Engineer: The target is a pyridoxamine 5'-phosphate oxidase N-terminal domain-containing protein, possibly just one domain of it: MAIRPDDLSEAALEFMRVRHLATLTTLRADGSPHVVPVGFTWDPASGLARVITSGSSAKARHAASGRRAVLCQVDGARWLSLEGRSRVLDDPASVADAVERYTLRYRPPRVNPERVVIAIEVDRILGNV

The starting design is a 63-residue minibinder: MAKLSDNELDDLAENFAAAFYFKNPKGDEALLEKLVARIEARLSPEERKEYEKYVKEYVKEFR

Predicted starting complex, target first:
Amino acid sequence: MAIRPDDLSEAALEFMRVRHLATLTTLRADGSPHVVPVGFTWDPASGLARVITSGSSAKARHAASGRRAVLCQVDGARWLSLEGRSRVLDDPASVADAVERYTLRYRPPRVNPERVVIAIEVDRILGNV
Amino acid sequence: MAKLSDNELDDLAENFAAAFYFKNPKGDEALLEKLVARIEARLSPEERKEYEKYVKEYVKEFR
């Protein structure tokens, strides 16, 4: 069932607030998928999903090209898939903001001078919570 | 296995640590060592040195 990003239930928001990993799918230049486990944060106000990682990582390099990406969080029969265009933010303010959000959901990440943010401008949500 | 770049070793360590601590949120040091050893068996001595460095850092992040 498709859900608008601004129409998520409180149950869906809580599902993405508690500690849990997701898969992140990004696309290589040839269109083939790359799928890896990640943490992420969801901001309903901006419609952004954020993943922090090193700028040299495969997932960051794929996202920097602006292709679509998908986050999927599954826990038993409950799941959400967040789909949208990806981009990479590397300015200090965006990185600090993403780190703060990550810390609230998970824990403080290690110090990483190469850290960037994969931002997904979510325009479609599928799932059932 | 083909020789891995430093970035590929970093990615390998990040993905391992994320998946391990998702499945084992309280940790399990014996299991961690066993799984790291299996991965390292496929790496050259130089690759193992770099991989271990990255694993230690990502364990701090995901633990």

What is the site like?

Analyst: The target's strands supply hydrophobic L21, V36 and P37 alongside polar T53 and S54. Its helices add K59 and Y102, and its loops carry R19, R107 and R110. Every structure and outcome here is computed, not measured. The starting binder has no reliable pose.

Engineer: Do N15Q and E57K together improve or worsen binding?

Analyst: They are predicted to worsen it. The edits lengthen an amide in binder helix 1 and reverse a charge in helix 3. Neither design docks convincingly, so contacts cannot explain the result. The start remains the incumbent, our best so far.

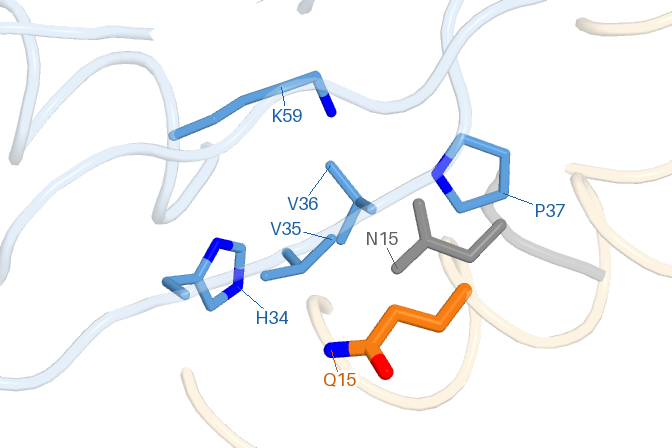
N15Q near target V36, P37 and K59, with the old side chain gray, the new one orange and target residues blue. These views use one predicted model apiece and draw its polar contacts as dashes; the text counts only contacts that most of the models share.

Engineer: How would you categorise E14A?

Analyst: As affinity-reducing, in the prediction. Helix 1 trades a carboxylate for a methyl group, but with no dependable pose before or after, I cannot name a lost contact. The edit is dropped.

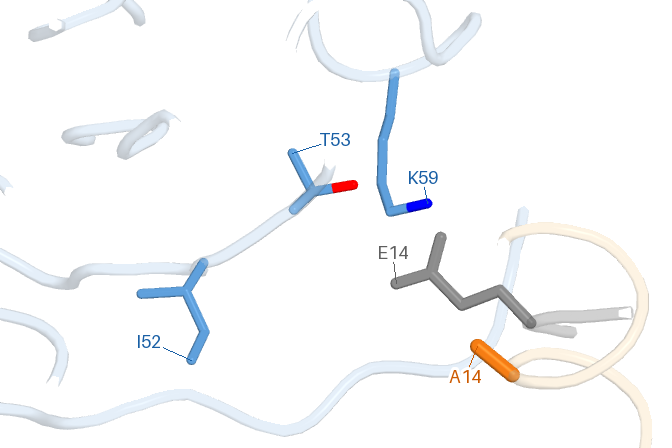
E14A beside target I52, T53 and K59.

Engineer: Is the N7D, E57K mutant worse at binding than the incumbent?

Analyst: Yes, it is modelled as worse, and the pose is still unsettled. Helix 1 gains an acid while helix 3 swaps one for lysine. Either could be responsible, and neither is kept.

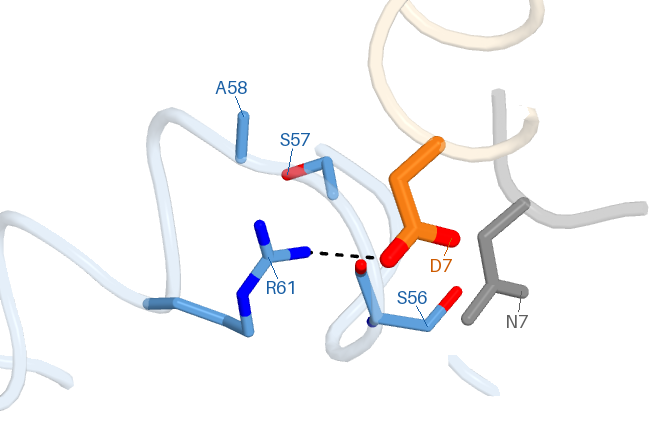
N7D near target S56, S57 and A58.

Engineer: Better, worse or tie for K60E with E61Q?

Analyst: Far better, by prediction, making this the incumbent. A confident pose appears. In binder helix 3, E60 forms a salt bridge with target R107 and hydrogen-bonds to it through its own backbone. Binder Q61 rests against target Y102 and P109, its backbone bonding to Y102 and its side chain to the backbone of R110. An acid plausibly suits R107 better than lysine does, and glutamine can donate a hydrogen bond where glutamate cannot, but the credit belongs to the pair.

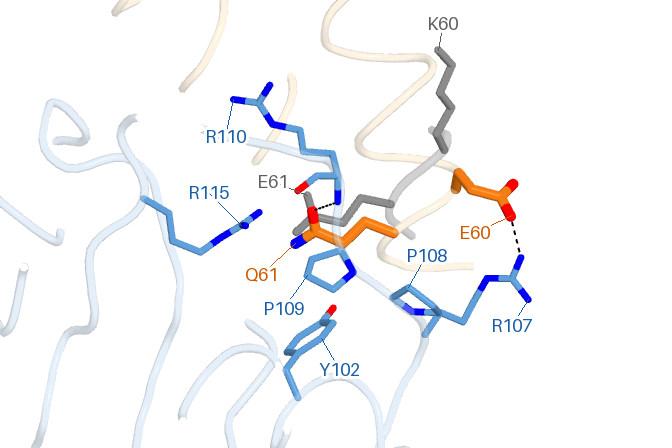
K60E and E61Q among target Y102, R107, P109 and R110.

Engineer: Would E14Q help or hurt the interaction?

Analyst: It is expected to hurt badly. Binder E14 hydrogen-bonds to target T53 and pairs with K59, and the mutant loses its reliable pose. Glutamine keeps nearly the same shape, which suggests that the charge is what matters. E14 stays.

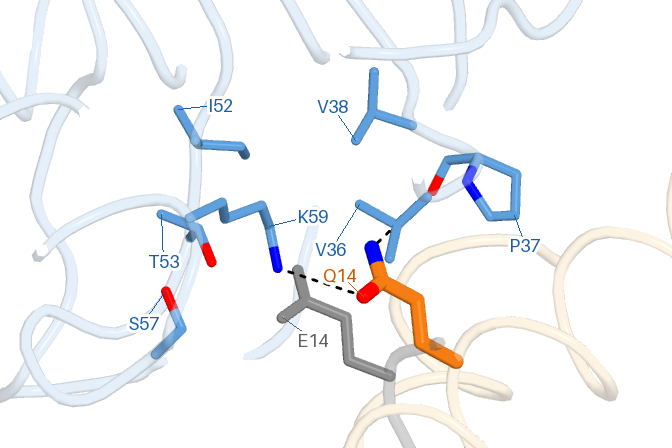
E14Q near target I52, T53 and K59.

Engineer: What would you anticipate from N7S?

Analyst: An improvement in predicted binding, and it carries forward. In helix 1, N7 lies against target S56, which the smaller serine only grazes. Elsewhere, binder P25 and the backbone of Y21 pick up target R19, and binder Q61 gains a side-chain hydrogen bond to target Y102. The benefit may come from a resettling of the interface.

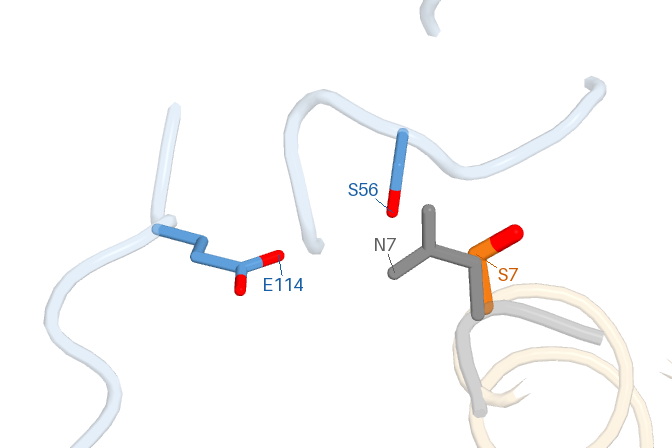
N7S with target S56 and E114.

Engineer: Does Y58N improve or worsen binding?

Analyst: It worsens computed binding greatly. Y58, in binder helix 3, both lies against target R110 and hydrogen-bonds to it. With asparagine, the pose becomes uncertain. A short amide probably cannot replace the ring's surface and reach, so tyrosine stays.

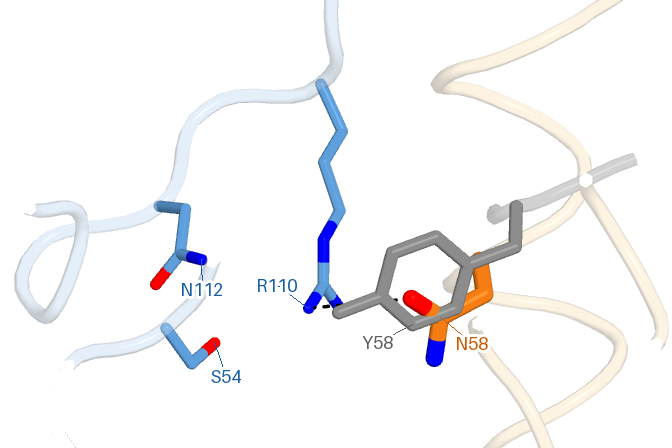
Y58N near target S54, R110 and N112.

Engineer: Which category fits A17V with F22L?

Analyst: Affinity-enhancing, as modelled, and both helix 1 edits join the incumbent. Position 17 has no lasting target contact either way. Binder F22 touches target L21, A22 and P37, whereas leucine keeps only L21. Binder A19 now reaches P37, Q61 returns to bonding target Y102 through its backbone, and R63 approaches the like-charged target R107. The new links to target R19 fade. A smaller side chain might let the helix settle differently, but neither edit is tested alone.

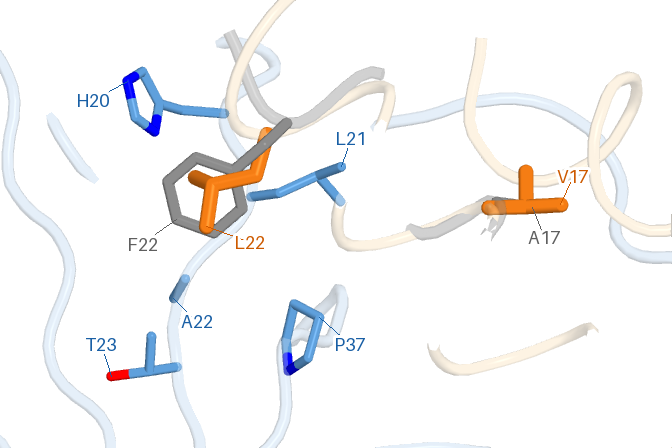
A17V and F22L with target L21, A22 and P37.

Engineer: Is the N15E, Y21R mutant worse than the incumbent?

Analyst: Yes, its predicted binding is weaker, so it is set aside. Binder position 15 contacts target V36 with either side chain. Binder Y21 only brushes target R19 and L21, while arginine puts a positive charge near R19. Repulsion is plausible, though an acid against hydrophobic V36 could also cost something.

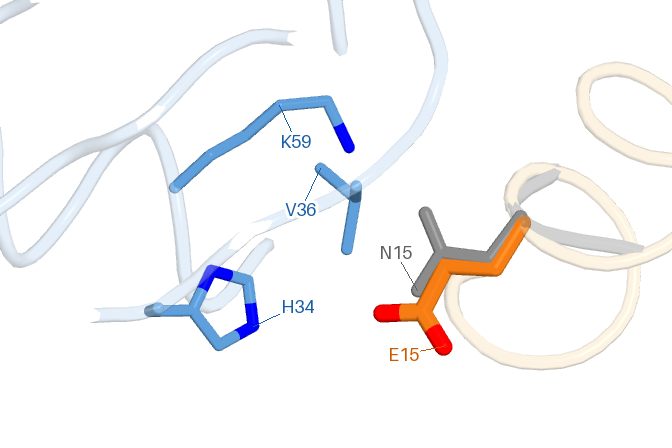
N15E beside target H34, V36 and K59.

Engineer: How would you tag F62V with R63S: better, worse or tie?

Analyst: Worse, by a wide computed margin. At the binder's C-terminus, valine keeps F62's backbone hydrogen bond to target R19 but loses the packing against L21. Serine removes R63's like-charge encounter with target R107, along with most of their contact. Further off, binder D11 loses target S57 and A58. Lost packing may outweigh the charge relief and some new hydrogen bonds from binder P25 and Q61. Neither edit is kept.

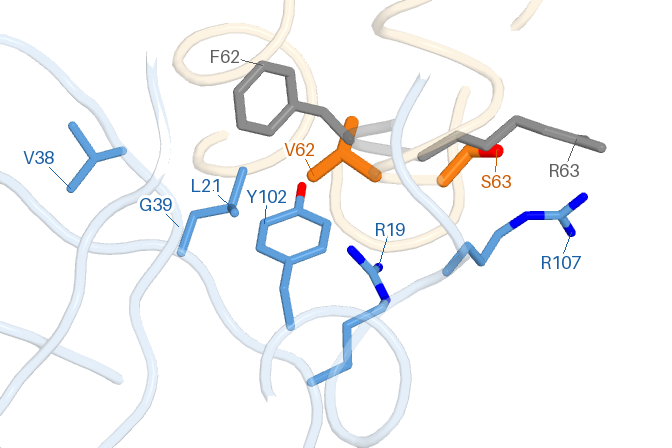
F62V and R63S near target R19, L21 and R107.

Engineer: Would E14R with N15L help or hurt?

Analyst: Hurt, severely, in the prediction, and no trustworthy pose remains. Arginine puts a positive charge where binder E14 engages target T53 and K59, fitting the idea that an acid belongs there. The effect of replacing binder N15, which lies against target V36, cannot be separated out. The incumbent stands.

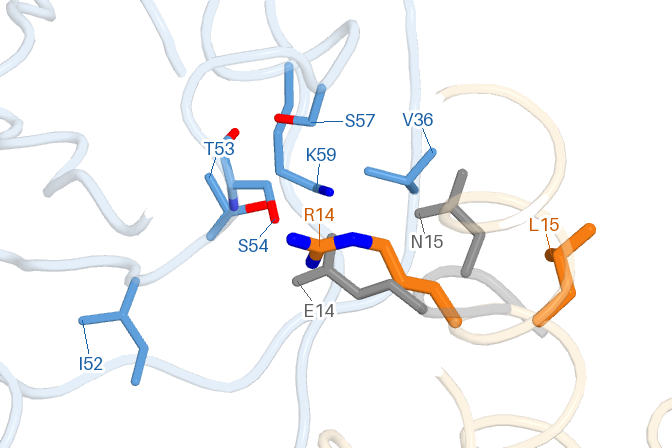
E14R and N15L laid onto the earlier design's pose, near target V36, T53 and K59.

Engineer: What do you expect from E14K with Q61V?

Analyst: A steep decline in modelled binding, again without a settled pose. Lysine would face target K59 with the same charge, and valine lacks the amide that binder Q61 offers the backbone of target R110. Both could contribute, and both are discarded.

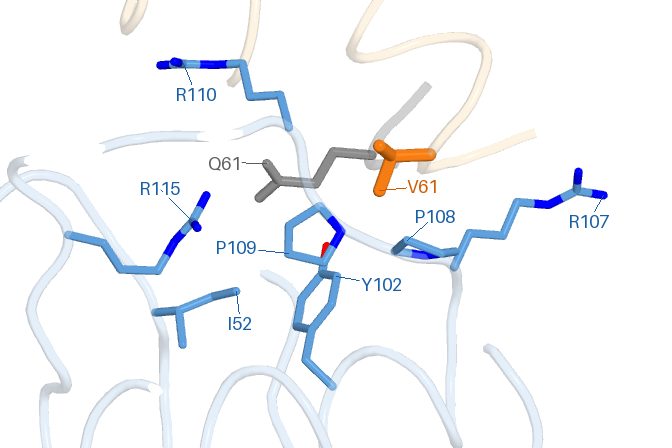
Q61V among target Y102, P109 and R110.

Engineer: Does Q61V improve or worsen binding when paired with A18M?

Analyst: The pair is predicted to worsen it greatly. Binder A18 touches target P37, and methionine extends that to L21 and V38. Valine still meets target Y102 but loses P109 and both hydrogen bonds. Binder A19 and R63 also lose contacts. Losing glutamine is a plausible cause, although methionine could be crowding the interface. The incumbent is unchanged.

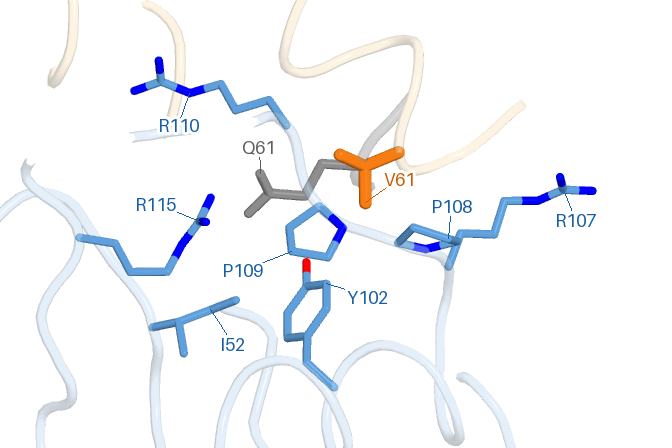
Q61V with target Y102, R107, P109 and R110.

Engineer: How does E29P categorise?

Analyst: As roughly affinity-neutral, by computation. This helix 2 position makes no persistent target contact with either residue. Proline can disrupt a helix but seems tolerated here. It is not adopted.

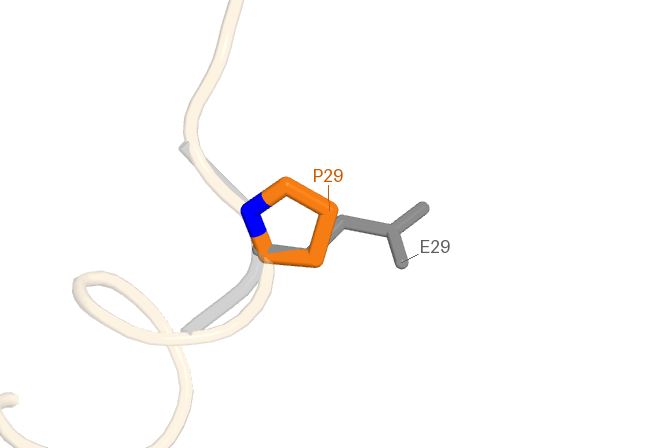
E29P, with no target residue close enough to draw.

Engineer: Is the D10L, P25E mutant worse than the incumbent?

Analyst: Yes, far worse in predicted binding. D10, in binder helix 1, hydrogen-bonds to target S54 and forms a salt bridge with R110, while leucine scarcely reaches either. Binder D11 also loses its bridge to target K59, and binder Y54 its packing against R110. Loop position 25 only skims the target before and after. That points toward the lost aspartate, though removing proline could alter the loop. Both edits are dropped.

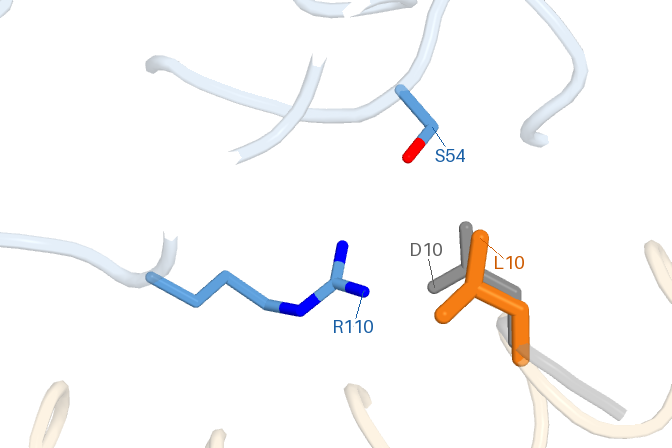
D10L beside target S54 and R110.

Engineer: Better, worse or tie for E40K?

Analyst: A predicted tie, so the incumbent stays. Neither side chain at this helix 2 position steadily contacts the target, which probably explains why reversing the charge matters so little.

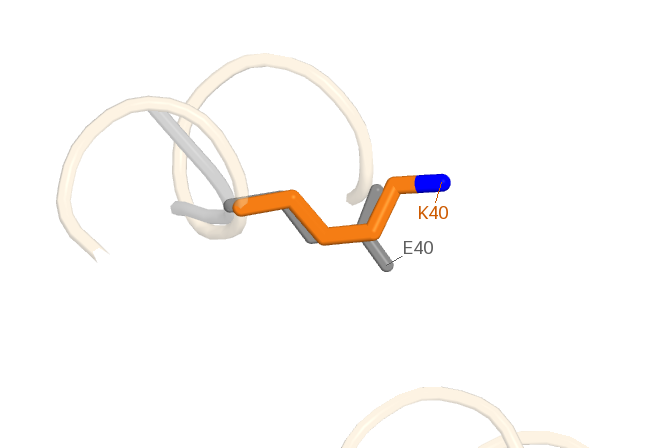
E40K, with no target residue near enough to show.

Engineer: Which design is best overall?

Analyst: The one carrying N7S, A17V, F22L, K60E and E61Q, which has a confident interface and is predicted to bind far better than the start: MAKLSDSELDDLAENFVAAFYLKNPKGDEALLEKLVARIEARLSPEERKEYEKYVKEYVEQFR

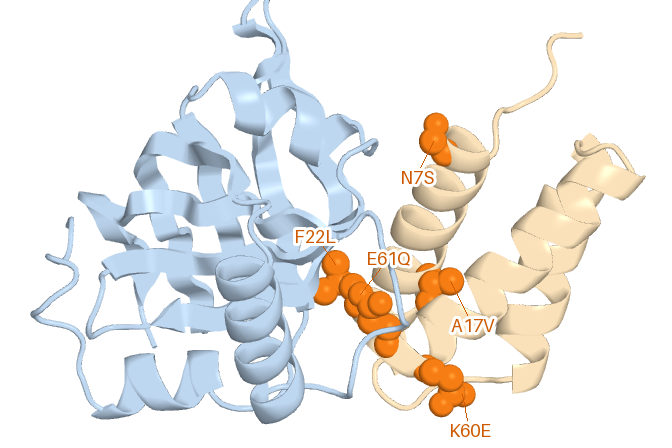
The final complex, with the target pale blue, the binder pale orange and side chains that differ from the start as orange spheres.

Engineer: What does this target want from a binder?

Analyst: The predictions favor acids facing its basic residues. On binder helix 1, D10 pairs with target R110, while D11 and E14 pair with K59. On helix 3, E57 and E60 meet target R110 and R107 respectively. Binder Y54 and Y58 also lie against R110, and Q61 supplies an amide for its backbone. Single edits support E14 and Y58 most directly, while the evidence for D10, E60, Q61 and F62 comes from paired edits.

For the hydrophobic patch, the favored design sets small A18 and A19 against target P37, and L22 and F62 against target L21. At binder position 7, serine is preferred to asparagine. The predictions argue against neutralising or reversing E14 and against shortening Y58. More tentatively, they discourage removing the acid at 10, placing valine at 61 or 62, and bringing a positive charge toward target R19.